# Reshaping a minibinder interface on a fungal carbonic anhydrase

## The sequences and the site

The target, a carbonic anhydrase from Chaetothyriales: MAASAAKDSSRIDQLLKANSVFAQTWPTPPTMVQMRAASEGGILVLTCMDPRVVPEQFFPNARIAVFRNAGGRYSPDVVRTAATLRKLMGDKPGAVTTVIVVHHTDCGMTHLTNKEIQDDIVAKFPAEAETAKAINFGCFTGEDLVKSIKEDVEALKAEEILKGIEIVGFALDTVTGLLSAV

The starting design, a 93-residue minibinder: MSEEQFEIFENNLKELDMHLDIAEKVVKRTDDFELAKETVKDFKKRQKKVYRVFLKTEGDDVKILLYKLYLIKKKYEKMKKEKFKKKFKKYLN

The two are predicted to dock like this:
């Protein structure tokens, strides 16, 4: 009971308190029917989970869909997501769906290697060594930032089911907030 | 109001403004009168809900939020008059 009293303002409680204030003036968003009627093609931004990387901020005034993971890296689930968005928001003649890959300087994946993450997993869960070693975590070096973007763009372009989707890459400078075409 | 509450409400106004942009695009891009009418009506309901919360909110700084909401309302009225009513006038009294 003493420990419970010491936790009456837990991290989750603080998040929910902020949410209740947020909801007071939250404008109910348009319905999916309304969003589809407004759309001439979806925009999907594939980028890093880093809280400093906020696509809604560096693409202001655009309604974008966002896919975040560690490093903003290609995966089969990005393919599934892009194909879904094309049908959902681009089901009209002449509509163009775009996928924008954004990797950024000072990315957390440039501060780790695949081996470091694998070794940490094995140290904590020795019986899972084969599982850990089979995962590609997508780490890259800072000097390979542009290469990492090109690799993911080319992986997406190689997907036959994404044919017709525009796929482009940018590097975000975390210090300045500027995007550079890759 | 607290600085945190003000920031949250101000961000929600930015969302409301973006919802107006969507409503305008629906009006521009649909020939479905009922969808356009529902979209215009829905936006007004959202704007009124925010207004009622601001009226209940204490503090001199809510006046800043009320002014920003007024600017959004002005944009809405212009869009309704110049785009919705003109495009769909054969369906309106």

The site on the target runs from a helix bearing V21, F22, Q24 and T25, through a proline-rich loop from W26 to P30, into a helix spanning V33 to A38. The target's loop residues E40, R63 and K92 add charge to this mostly uncharged surface. The binder's first helix follows the site from Q5 to R29, and its second helix lies alongside, making contacts from L35 to F54.

All structures and binding outcomes described here are computed predictions, with no affinity measurements behind them. Each step applies one or more swaps to the working design, the best binder so far, and is judged against it.

## The first helix along the proline-rich loop and its flanks

The first step, H19→Y, comes out ahead in the prediction. The binder's histidine rests against the target's P27, P29 and P30, and tyrosine keeps these contacts while reaching T28 as well. Binder R46 also gains hydrogen bonds to the target's P27 backbone and Q34. Aromatic rings pack well against prolines, so the larger ring plausibly covers this loop better. Y19 enters the working design.

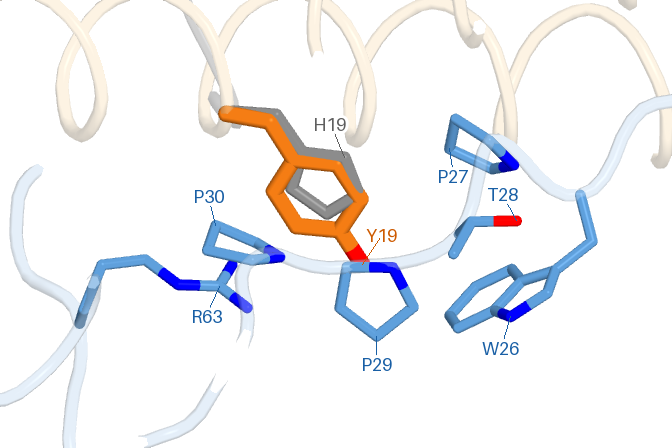
H19→Y beside target W26 to P30 and R63, with the old side chain in gray, the new in orange and target residues in blue. These views use one predicted model apiece and draw its polar contacts as dashes; the description keeps to bonds found in a majority of the models.

M18→F leaves the prediction about where it was. Either side chain lies against the target's R63, so the ring finds no new partner, while binder I22 loses touch with that arginine and binder R46 loses its bond to target Q34. Methionine stays.

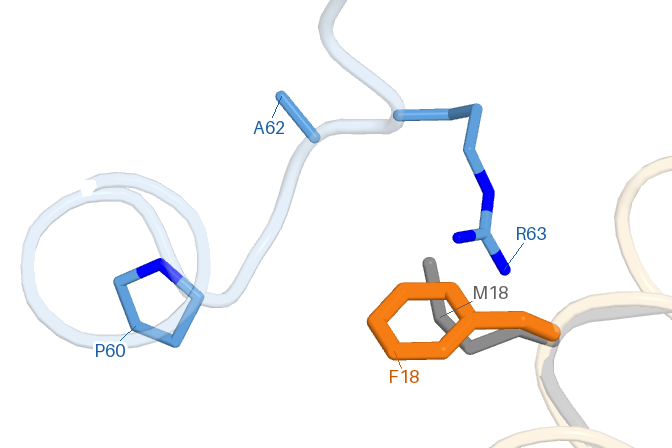
M18→F with target P60, A62 and R63.

For I8→Q + E15→F + Y19→L + I22→T, the predicted effect is strongly negative. In the working design, I8 touches the target's V21 and F22, E15 forms a salt bridge with target R63, Y19 covers the proline-rich loop, and I22 meets target P30, M35 and R63. The variant cannot be placed reliably on the target. Weakening several nonpolar contacts together is a likely cause, but no single swap can be blamed, and the set is dropped.

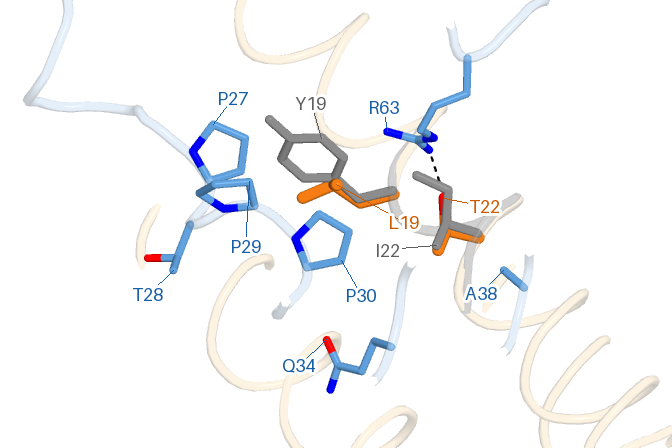
Y19→L + I22→T near target P27 to P30, Q34, A38 and R63.

F9→E falls far behind in the prediction. Phenylalanine lies over the target's Q24 and T25, whereas glutamate finds no lasting partner. The loss spreads: binder Q5 leaves target V21, and binder I8 leaves both V21 and F22. New contacts farther along, from binder E15 to target P27 and from binder Y19 to target Q34, do not compensate. The ring appears to hold this end of the helix against the target, which a charged group that prefers water would do poorly.

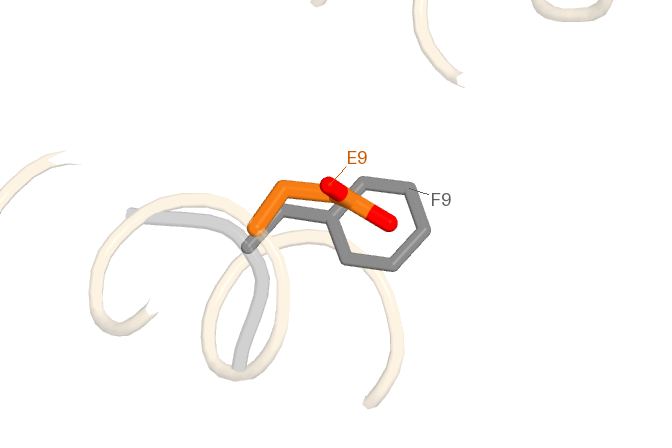
F9→E, with the old binder laid onto the new pose.

With F9→Y, the predicted effect is neutral. Tyrosine still rests on the target's T25 and forms a hydrogen bond to Q24, while binder R46 loses its bond to target Q34. Set beside the glutamate result, this suggests that position 9 accepts a polar group as long as the aromatic ring remains. The working design keeps F9.

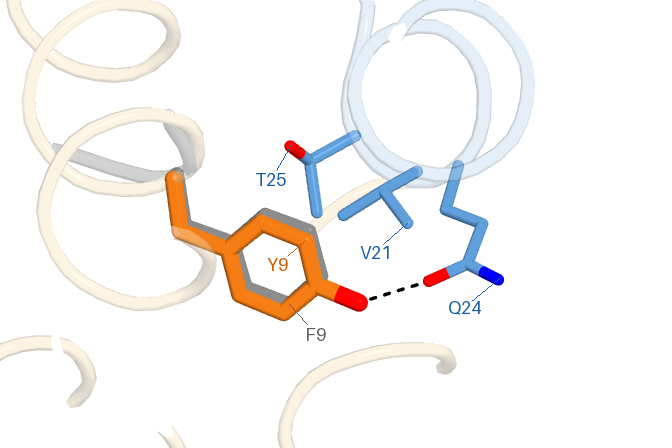
F9→Y beside target V21, Q24 and T25.

The charge reversal E15→R comes out level with the working design. The salt bridge to the target's R63 gives way to packing against its W26 and P27, and binder R46 loses hydrogen bonds to the target's P27 backbone and Q34. Either the salt bridge contributes little, as is common for exposed ion pairs, or the new packing offsets its loss. The swap is not kept.

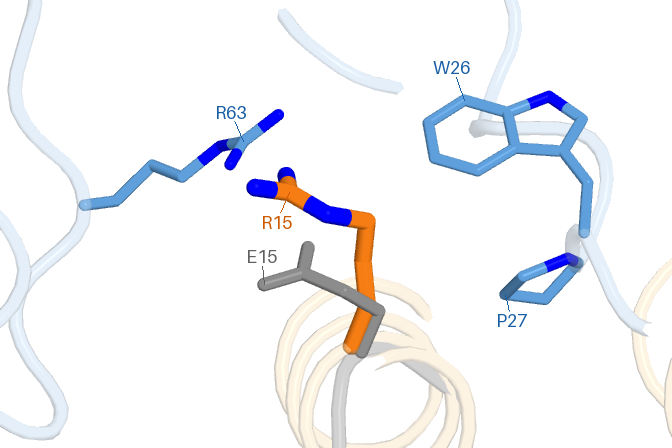
E15→R with target W26, P27 and R63.

F9→Q + E15→Q + M18→E + T39→Q has a large negative predicted effect. The original residues meet the target at Q24 and T25 (position 9), R63 (positions 15 and 18) and Q34 (position 39). No dependable arrangement of the new complex emerges, so its contacts cannot be read. Removing the ring at position 9 is a reasonable suspect given F9→E, although this step does not isolate it.

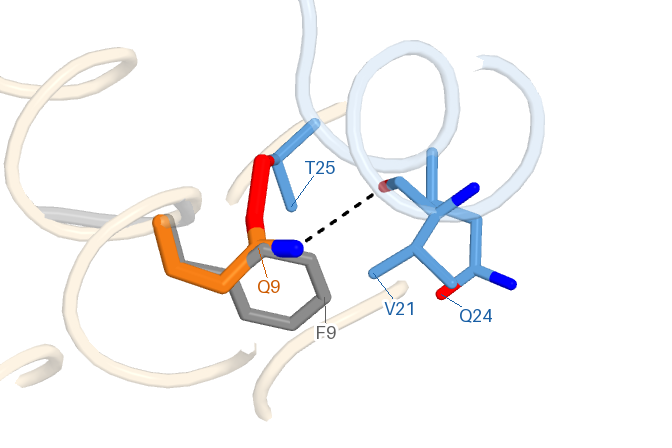
F9→Q beside target V21, Q24 and T25.

## Both binder helices across the site

F9→Y + E15→K + R29→N + V50→M makes no appreciable difference to the prediction. Tyrosine again bonds to the target's Q24, and lysine, like arginine before it, trades the R63 salt bridge for contact with target W26 and P27. Asparagine gives up the salt bridge to target E40 but hydrogen-bonds to the backbone of A37 and A38. On the second helix, methionine reaches target T25 and P27, while binder R46 loses its bonds to the target's P27 backbone and Q34. Gains and losses may be cancelling, and the set is not adopted.

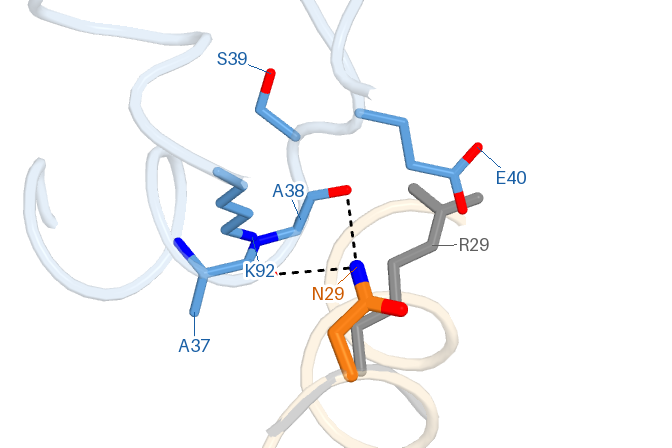
R29→N near target A37 to E40 and K92.

Made alone, V50→M comes out ahead in the prediction and is carried forward. Valine only grazes the target's T25, whereas the longer, flexible methionine settles against both T25 and P27, probably filling space that valine leaves open. The first helix adjusts too: E15 gains target W26 and P27, I22 exchanges target M35 for A38, and Y19 loses target P27 and T28. By implication, the other swaps of the previous step together masked this benefit.

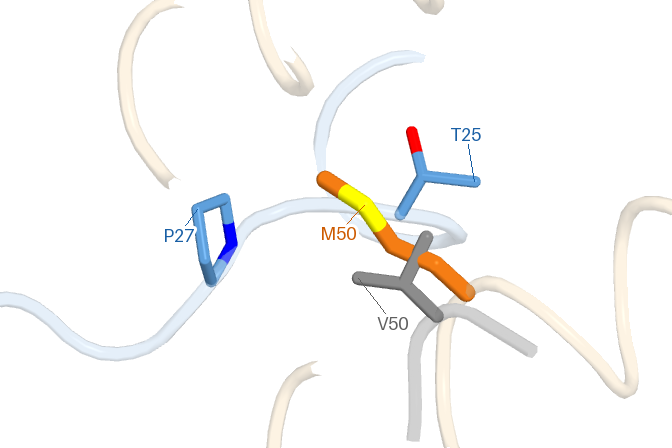
V50→M with target T25 and P27.

The prediction is essentially unchanged by D42→Q. Aspartate only brushes the target's Q34 in the working design, and glutamine makes no consistent contact, so little seems to be at stake here. Binder Y19 also loses target P29 without evident cost. D42 remains.

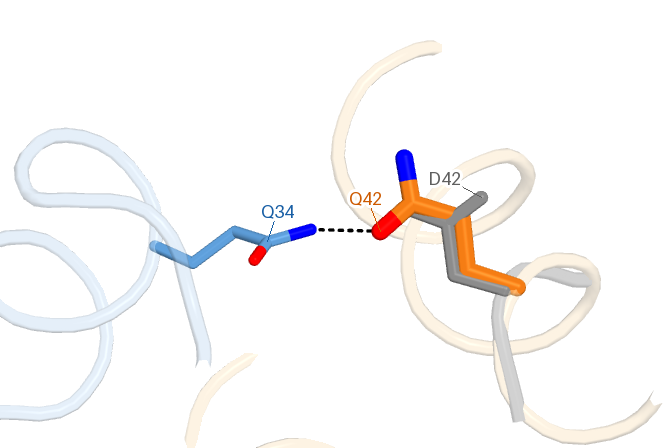
D42→Q near target Q34.

V26→I puts the design far behind in the prediction. Valine sits against the target's Q34, A37 and A38, and isoleucine keeps only Q34 and A38. Around it, binder I22 and R29 lose their packing with target A38 and binder L35 leaves target V33, although binder Y19 gains a hydrogen bond to target Q34. Alanines let helices approach closely, so even one extra carbon may be enough to wedge these surfaces apart.

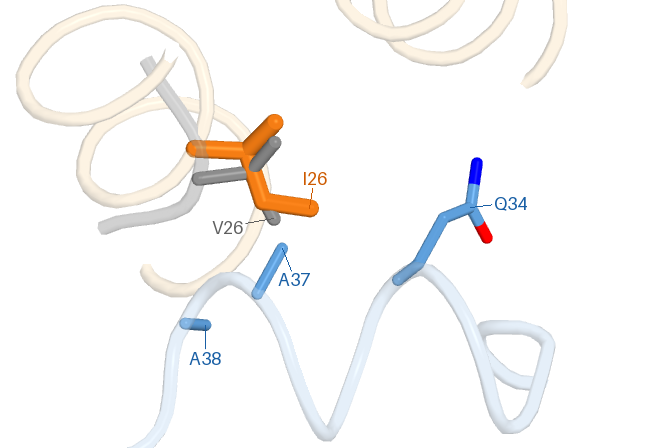
V26→I against target Q34, A37 and A38.

The predicted effect of F9→Y + N12→L + E15→T + V53→A is sharply negative. Binder N12 hydrogen-bonds to the target's F22 backbone and to T25 while nestling among F22, T25, W26 and P27. Leucine cannot make those bonds and touches only T25 and P27. Tyrosine retains just target T25, threonine just target P27, and alanine hardly reaches T25. Binder I8 and L16 also lose their contacts, against small gains at Y19 and I22. The lost asparagine bonds are a plausible cause, but the combined swaps leave that unproven.

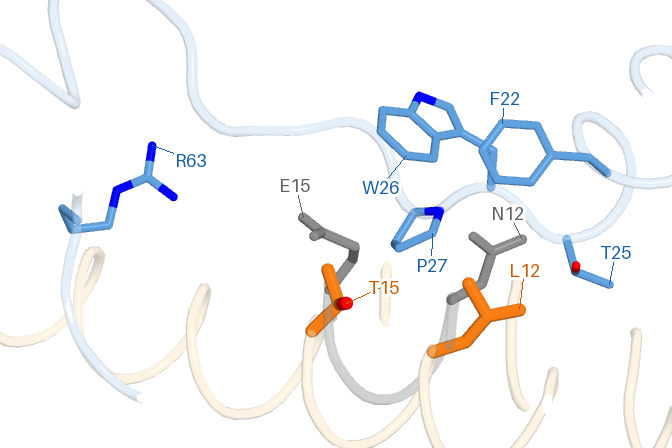
N12→L + E15→T among target F22, T25, W26, P27 and R63.

## The edge around target A38 and E40

K25→E comes out behind in the prediction. Both side chains touch the target's A38, so the direct contacts do not explain the result. The visible loss lies on the second helix, where binder K49 no longer hydrogen-bonds to the backbone of target A23 and W26. Lysine is retained.

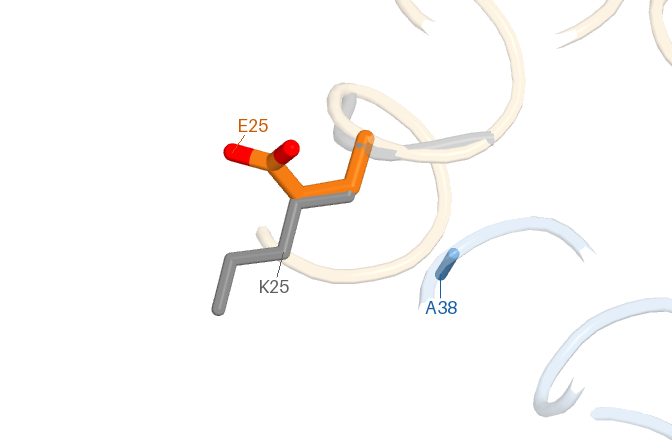
K25→E beside target A38.

R29→L has a negative predicted effect. Arginine hydrogen-bonds to the target's A38 backbone and forms a salt bridge with E40. Leucine still lies against both residues but offers neither polar interaction, and a new contact between binder I22 and target R63 does not make up the difference. Backbone carbonyls at the end of a helix often lack partners, which may be why a hydrogen-bond donor suits this spot.

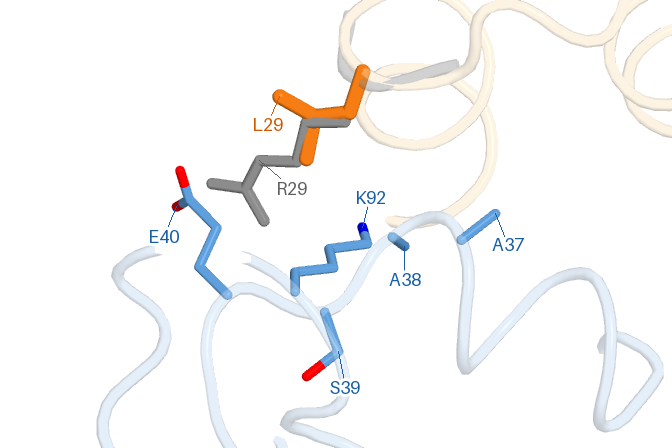
R29→L near target A37 to E40 and K92.

E15→S + R29→Q + R46→Q + E82→D moves ahead in the prediction, and the whole set joins the working design. Serine keeps contact with the target's P27 but gives up W26 and the R63 salt bridge. Glutamine at 29 preserves the bond to the target's A38 backbone and hydrogen-bonds to both E40 and K92, as a neutral amide can by donating and accepting at once. Glutamine at 46 keeps arginine's packing against target P27 and T28 and its bond to the T28 backbone. Position 82, on the third helix, has no stable contact with the target before or after.

Nearby, binder I22 moves from target A38 to M35 and R63, binder M18 leaves R63, and binder K49 loses its bond to target A23. The new bonds at position 29 are an attractive explanation for the gain, but the credit belongs to the set.

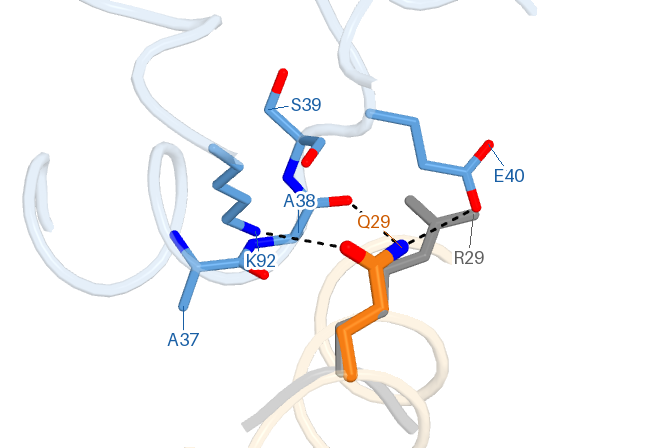
R29→Q with target A37 to E40 and K92.

## The second helix against target Q24 to T28

With Q46→L, the design drops far behind in the prediction. Leucine preserves the packing against the target's P27 and T28 but loses the hydrogen bond to the T28 backbone. Added contacts from binder Y19 to target T28 and from binder Q29 to target A38 do not offset this. Covering a polar backbone group without giving it a partner is generally costly, and that may be what happens here.

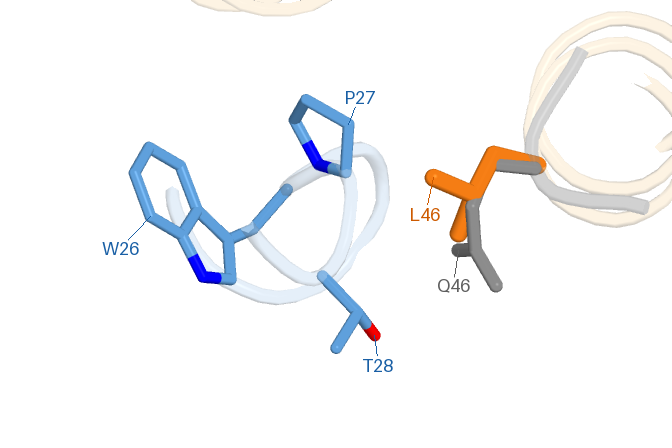
Q46→L beside target W26, P27 and T28.

For V53→A, the predicted effect is positive, and the swap is kept. Valine rests on the target's T25, whereas alanine only skims Q24 and T25, and binder M50 also loses its contact with T25. These thinner contacts do not account for the gain. Alanine's greater preference for helices, or relief of crowding, might contribute. The result also suggests that this swap was not by itself responsible for the setback when it accompanied N12→L.

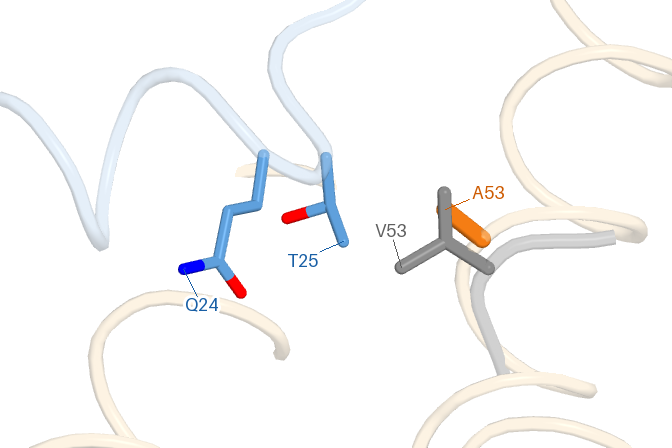
V53→A near target Q24 and T25.

Q46→F comes out far behind in the prediction. In the working design, glutamine hydrogen-bonds to both the backbone and the side chain of the target's T28. Phenylalanine lies against P27 and T28 but forms neither bond, and binder I22 loses target M35. Arginine and glutamine both bond to this backbone, while leucine and phenylalanine cannot, which points to hydrogen bonding as the requirement at position 46.

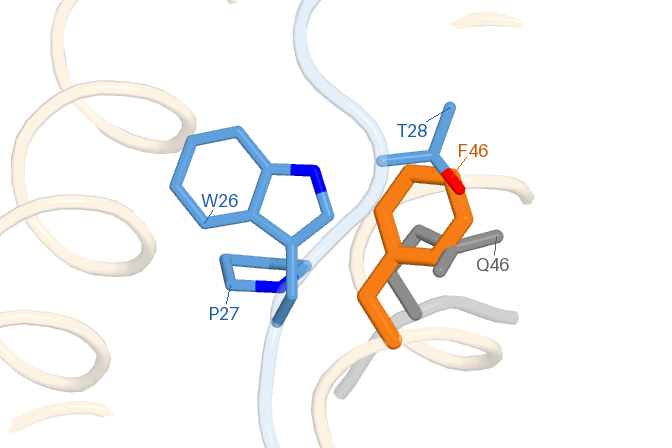
Q46→F beside target W26, P27 and T28.

## The resulting interface

The best design overall carries E15→S + H19→Y + R29→Q + R46→Q + V50→M + V53→A + E82→D. It comes out far ahead of the starting design in the prediction, and its interface is modelled with confidence.

Its sequence: MSEEQFEIFENNLKSLDMYLDIAEKVVKQTDDFELAKETVKDFKKQQKKMYRAFLKTEGDDVKILLYKLYLIKKKYEKMKKDKFKKKFKKYLN

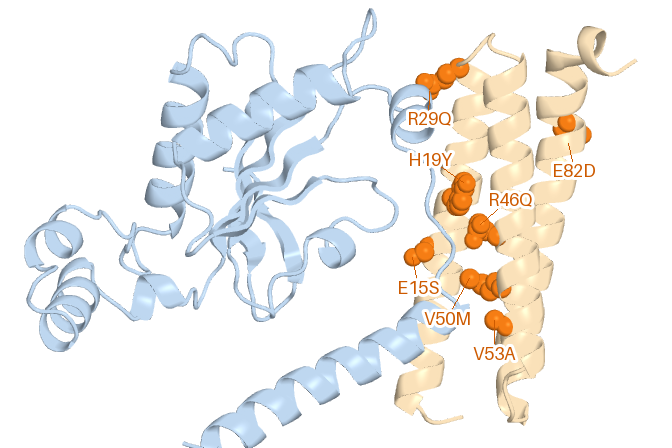
The whole final complex, with the target in pale blue, the binder in pale orange and side chains that differ from the start as orange spheres.

## What this target wants from a binder

The predictions favor well-fitted nonpolar packing along the site. On the binder, this means an aromatic ring at position 9 over target Q24 and T25, tyrosine at 19 on the proline-rich loop, and methionine at 50 reaching target P27. Compact side chains are preferred at 26, where valine faces target A37 and A38, and at 53, where alanine outperforms valine. The binder's I8 and I22 extend the packing, though neither is tested alone.

They also favor side chains that hydrogen-bond to the target's backbone: glutamine at binder position 46 for target T28, a donor such as glutamine at 29 for target A38 and its charged neighbors, and, on less direct evidence, asparagine at 12 for target F22. The salt bridges to target R63 and E40 appear dispensable, as the best design has neither.

The swaps to avoid, according to these predictions, are those that put a purely hydrophobic side chain at binder position 29 or 46, and probably 12, place glutamate at 9 or 25, or enlarge valine 26 to isoleucine.